The target is a bacterial DUF5678 domain-containing protein, possibly a single domain of it. Its site is a largely hydrophobic surface formed by a strand, a neighboring helix and the C-terminal loop, with charged residues around the rim.

Target sequence: MKLEEAKKLYPNEWIAFRIDEDGDNPEGEVLLHDKDRREFGKRLAESHIVDVYVFYSGSIPEGYAIMF

Starting nanobody (VHH): QVQLQESGGGLVQAGGSLRLSCTTSGRTDGINSVSWFRQAPGEEREFVGAINLINGYTDYADSVKGRFTISRDNAKNTFYLQMNSLKTEDTAVYYCAALRLVNSDTDLWKLYWGQGTQVTVSS

Numbering is sequential along each chain and follows no antibody scheme. All structures and binding effects here are computed, not measured.

## Mutant 1: A50V, K110L

In the starting template, CDR2 Ala50 rests on target Met67, while CDR3 Lys110 forms a salt bridge with target Asp51 and lies against Tyr53. Predicted binding is greatly reduced, and no reliable pose emerges. Crowding at position 50 or loss of the charge pair could be responsible.

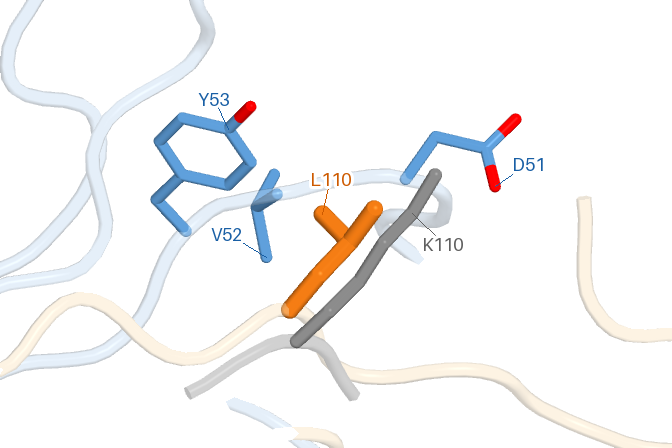
K110L beside target Asp51 and Tyr53, with the old side chain gray, the new one orange and target residues blue. Each close-up shows one of several predicted models, with close polar atoms joined by dashes; the discussion ignores those that don't recur across predictions.

## Mutant 2: S33P, L99I, D107I

CDR1 Ser33 hydrogen-bonds to the backbone of target Ile66. In CDR3, Leu99 contacts target Val54, Ile66 and Phe68, and Asp107 grazes target Val54, Phe55 and Ile60. The combination is predicted to diminish binding sharply. Without a dependable pose the cause is uncertain, though proline may distort CDR1 and branched isoleucine may fit poorly at 99.

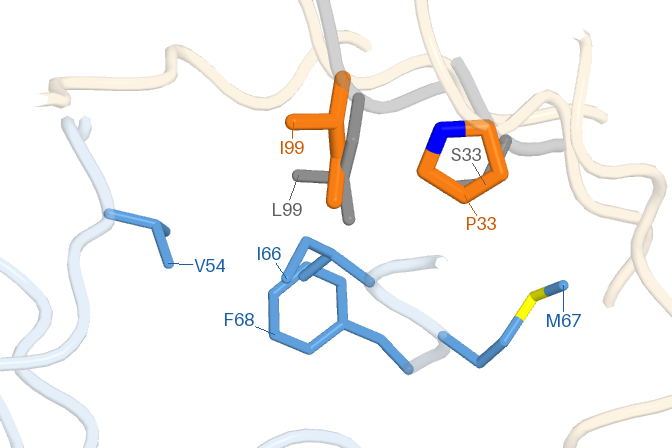
L99I and S33P near target Val54, Ile66, Met67 and Phe68.

## Mutant 3: N52W, D107I, L111Y

CDR2 Asn52 hydrogen-bonds to the backbone of target Ala65, and binder Asp107 is peripheral. CDR3 Leu111 pairs its backbone with target Val52 and nestles among target Leu44, Val52 and Phe68. Predicted binding is much reduced, with no trustworthy model of the complex. Either new aromatic ring may be too large for its space.

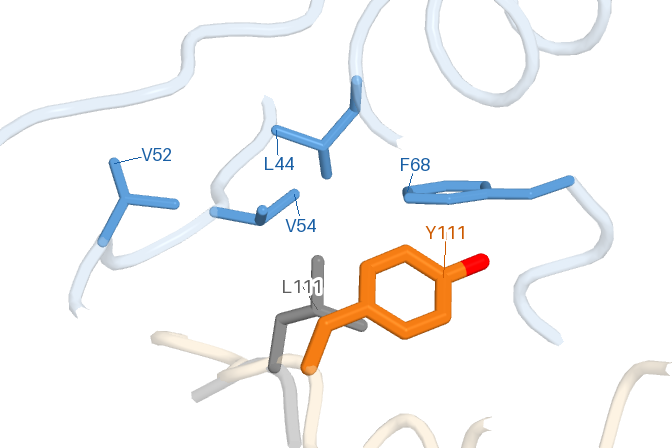
L111Y among target Leu44, Val52, Val54 and Phe68.

## Mutant 4: N32R, S35K, I51V

CDR1 Asn32 leans on target Ala65, while binder Ser35 and Ile51 only brush target Phe68 and Met67, respectively. These mutations are predicted to diminish binding severely. The nanobody cannot be placed with confidence, perhaps because long cationic side chains suit this hydrophobic loop poorly.

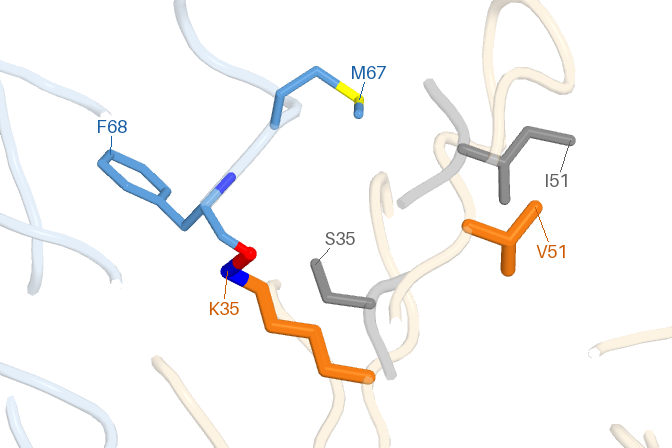
S35K and I51V near target Met67 and Phe68.

## Mutant 5: I51L, L108V, W109F

Binder Ile51 skims target Met67, and CDR3 Leu108 lies on target Tyr53 and Phe55. Binder Trp109 pairs its backbone with target Val54 and contacts Ile60, Ala65 and Ile66 in the target loop. Predicted binding is improved, and this mutant becomes the template.

Leu51 stays marginal and Val108 keeps the same aromatic partners. Phe109 retains the backbone bond, but its packing narrows to target Ile66. Binder Lys110 gains a salt bridge with target Asp22. A more compact CDR3 side chain may seat better, but the contributions are not separated here.

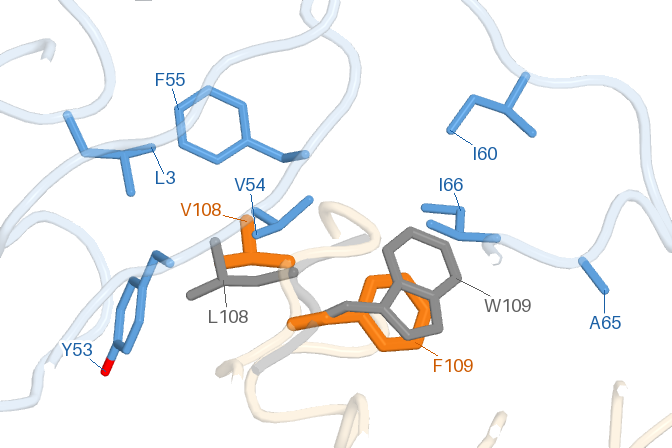
W109F and L108V against target Tyr53, Val54, Phe55 and Ile66.

## Mutant 6: D59S, L99D

CDR2 Asp59 forms a salt bridge with target Arg38, and binder Leu99 covers target Val54, Ile66 and Phe68. The pair is predicted to diminish binding greatly. Ser59 loses the bridge, while Asp99 keeps only target Ile66, adding a hydrogen bond to its backbone. That bond probably cannot repay the cost of placing a charge in a nonpolar patch.

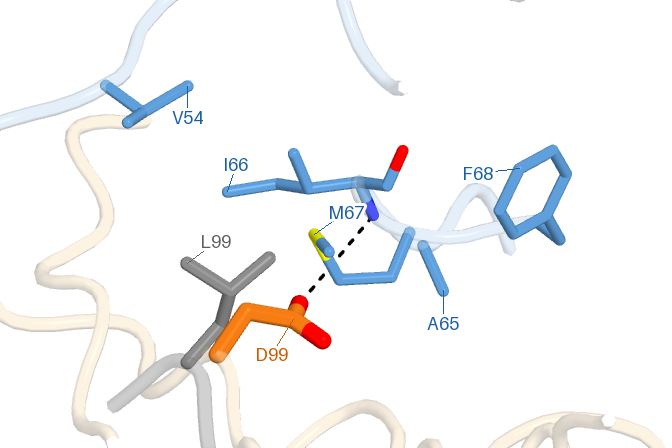
L99D near target Val54, Ile66 and Phe68.

## Mutant 7: N52L, F109Y

Binder Asn52 now only skirts the target's C-terminal loop, and Phe109 engages target Val54 and Ile66. Predicted binding is essentially unchanged, so the template stays. Leu52 reaches target Ala65 and Tyr109 repeats the phenylalanine's contacts, suggesting that the hydroxyl adds little.

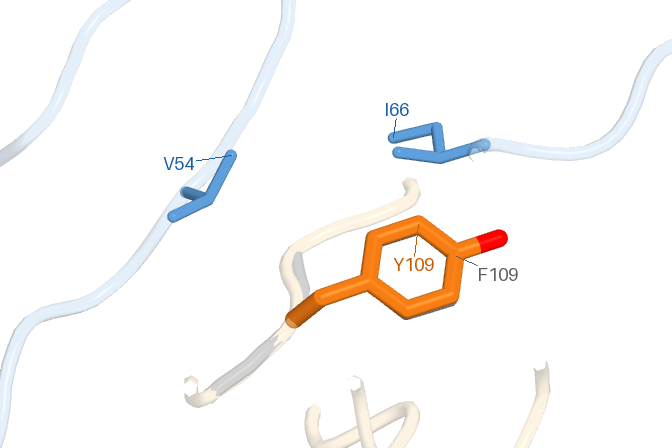
F109Y beside target Val54 and Ile66.

## Mutant 8: S35W, A50L, V108M

Binder Ser35 lies near target Phe68, Ala50 against target Met67, and Val108 against target Tyr53 and Phe55. Predicted binding is sharply reduced. Trp35 meets target Phe68 and Met108 extends to target Leu3 and Ile19, but the pose shifts. Leu50 leaves target Met67, and framework Phe37 and Phe47 lose target Phe68. The added bulk likely displaces a close-fitting surface.

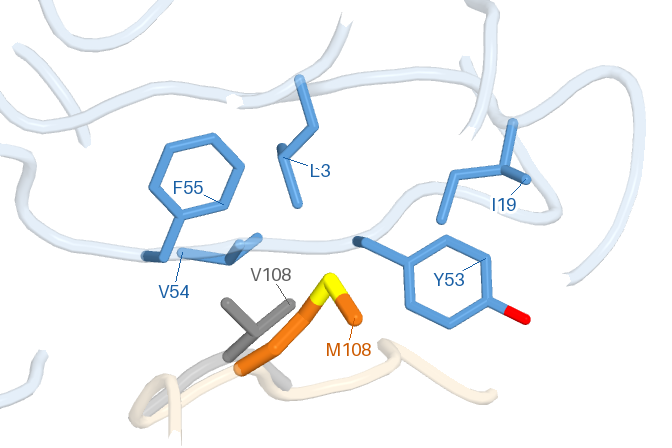
V108M among target Leu3, Ile19, Tyr53 and Phe55.

## Mutant 9: N52I, N103K, F109W

Binder Asn52 sits loosely by the C-terminal loop, CDR3 Asn103 grazes target Asp24, and Phe109 holds target Val54 and Ile66. This set is predicted to diminish binding. Ile52 contacts target Ala65 and Met67, and Trp109 adds target Ile60. Lys103 forms a salt bridge to target Asp22 as binder Lys110 loses its own, so the lysines may compete. Binder Leu99 also slips off target Val54.

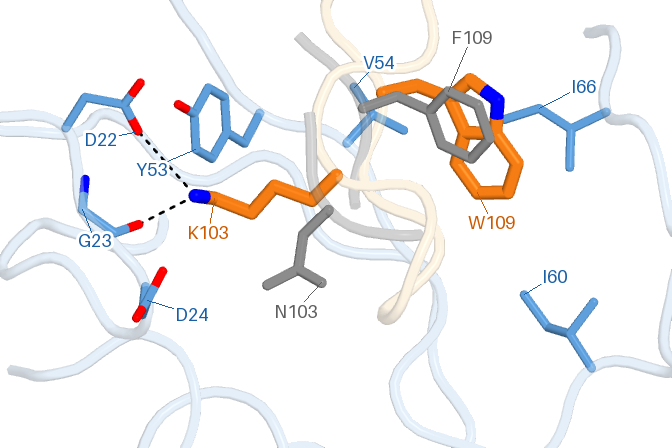
F109W and N103K with target Asp22, Tyr53, Ile60 and Ile66.

## Mutant 10: S35D, L51I, T106G

Binder Ser35, Leu51 and Thr106 make only glancing contact with target Phe68, Met67 and Lys7, respectively. Predicted binding is about the same, and the template is kept. Asp35 hydrogen-bonds to the backbone of target Phe68, and binder Asp107 pairs with target Lys7. These polar gains may just offset the cost of shedding water.

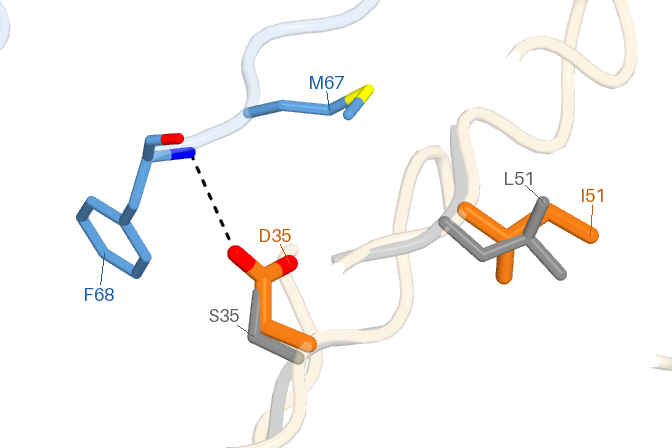
S35D and L51I beside target Met67 and Phe68.

## Mutant 11: S33M, N52L, T106Q

Binder Ser33 bonds to the backbone of target Ile66 and touches Met67, while the binder's Asn52 and Thr106 are marginal. Predicted binding is effectively unchanged, and nothing is carried forward. Met33 lies against target Ile66 and Phe68, Leu52 meets target Ala65, and Gln106 stays peripheral. Nonpolar contact plausibly compensates for the lost hydrogen bond.

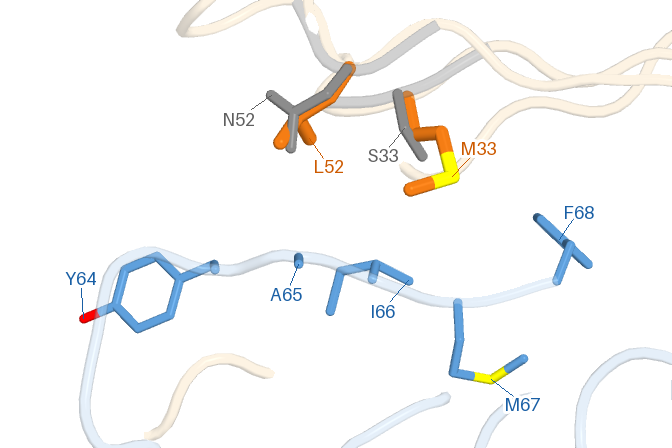
S33M and N52L along target Tyr64 to Phe68.

## Mutant 12: L51I, F109W

Binder Leu51 hardly reaches target Met67, and Phe109 engages target Val54 and Ile66. Restoring both starting residues is predicted to boost binding, giving a new template. Ile51 remains marginal, while Trp109 adds target Tyr64, so the larger ring may cover the loop better. Binder Asn103 gains a hydrogen bond to target Asp24.

This template differs from the start only by L108V, which isolates valine as the preferred residue of the two.

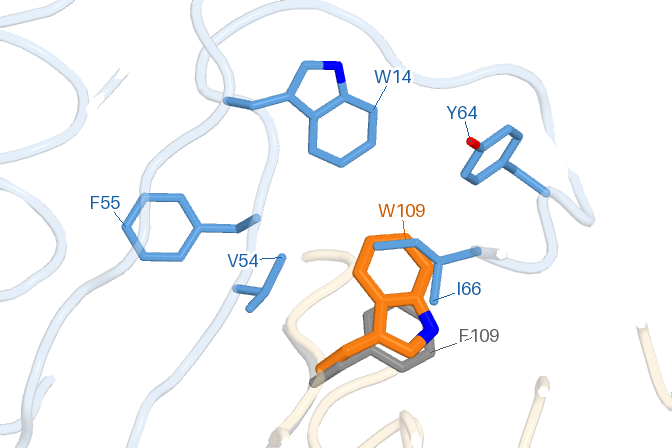
F109W near target Val54, Tyr64 and Ile66.

## Mutant 13: L99Y

Binder Leu99 contacts target Val54, Ile66 and Phe68. Predicted binding is improved, and the mutation joins the template. Tyr99 keeps target Val54 and Ile66 but releases Phe68. CDR1 loses some contact, while binder Asn52 and Ile54 settle onto target Met67 and Gly63. The ring may preserve nonpolar packing while nudging the target loop toward CDR2.

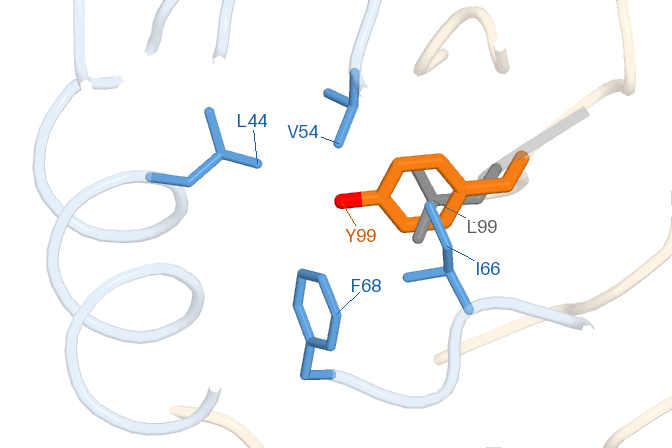
L99Y among target Leu44, Val54, Ile66 and Phe68.

## Mutant 14: D59G, T106V

In this template, binder Asp59 and Thr106 only brush target Met67 and Lys7, respectively. The mutations are predicted to diminish binding strongly. Neither new residue holds a steady contact, and binder Ala50 loses target Met67. The contacts do not explain so large a drop, though glycine may loosen the CDR2 strand.

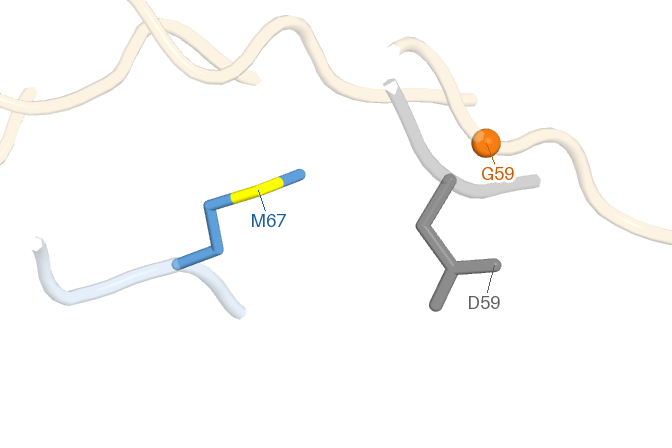
D59G near target Met67.

## Mutant 15: I54S

CDR2 Ile54 rests on target Gly63. Predicted binding is practically unchanged, so the template stands. Ser54 has no lasting target contact, while binder Asn32 picks up target Tyr64 and Ala65. The isoleucine contact appears dispensable or easily replaced.

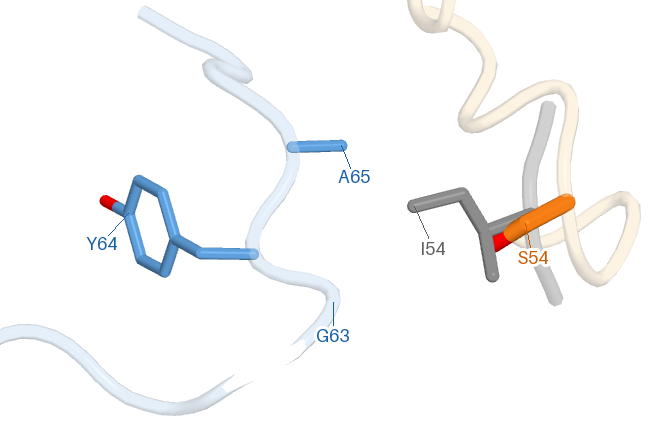
I54S beside target Gly63, Tyr64 and Ala65.

## Mutant 16: L111V

Binder Leu111 fits against target Leu44 and Val52 and shares a backbone hydrogen bond with the latter. Predicted binding is greatly reduced. Val111 touches target Leu44 and Val54 but loses Val52, backbone bond included, and binder Tyr99 comes off target Val54. The shorter, branched side chain probably cannot fill this space while keeping the strands paired.

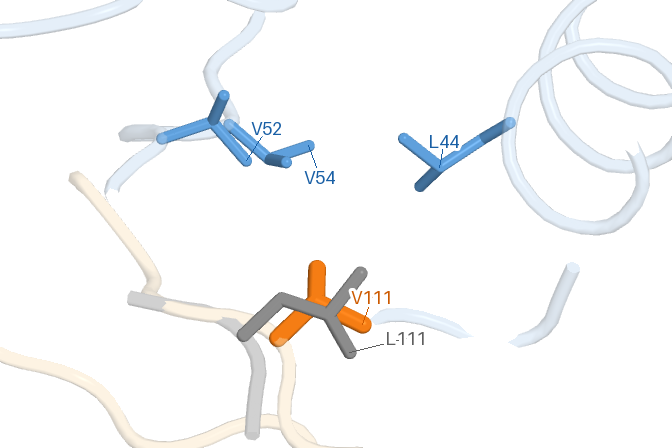
L111V among target Leu44, Val52 and Val54.

## The resulting design

The best design is mutant 13, which carries L99Y and L108V relative to the start. Its predicted binding is greatly improved, and its interface is modelled with confidence.

Final sequence: QVQLQESGGGLVQAGGSLRLSCTTSGRTDGINSVSWFRQAPGEEREFVGAINLINGYTDYADSVKGRFTISRDNAKNTFYLQMNSLKTEDTAVYYCAAYRLVNSDTDVWKLYWGQGTQVTVSS

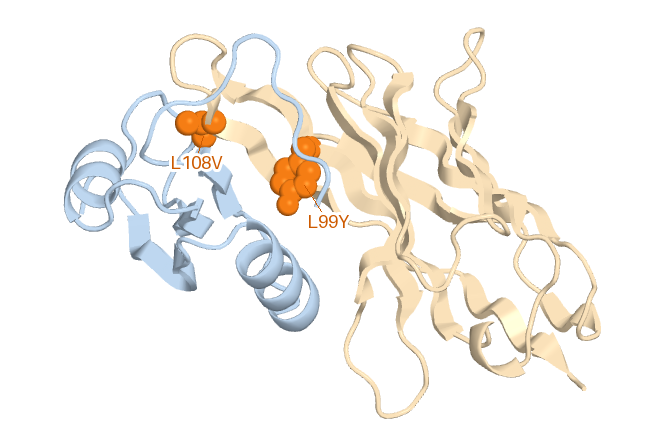
The final complex, with the target pale blue, the binder pale orange and the L99Y and L108V side chains as orange spheres.

The predictions favor a CDR3 that pairs with the target strand, joining the backbones of binder positions 109 and 111 to target Val54 and Val52. Around that pairing they favor leucine at 111, compact valine at 108 against target Tyr53 and Phe55, and large aromatics, Tyr99 and Trp109, against target Ile66. Binder Lys110 supplies a positive charge for the acidic rim, and framework Phe37, Phe47 and Trp113 cover target Ala45 and Phe68. Binder position 54 tolerates a small polar residue.

The clearest change to avoid is shortening Leu111 to valine. With less certainty, because these mutations came in combinations, the predictions also disfavor a charge at 99, enlarging Ala50, bulky residues at 35, tyrosine at 111, and removing Asp59 or Lys110.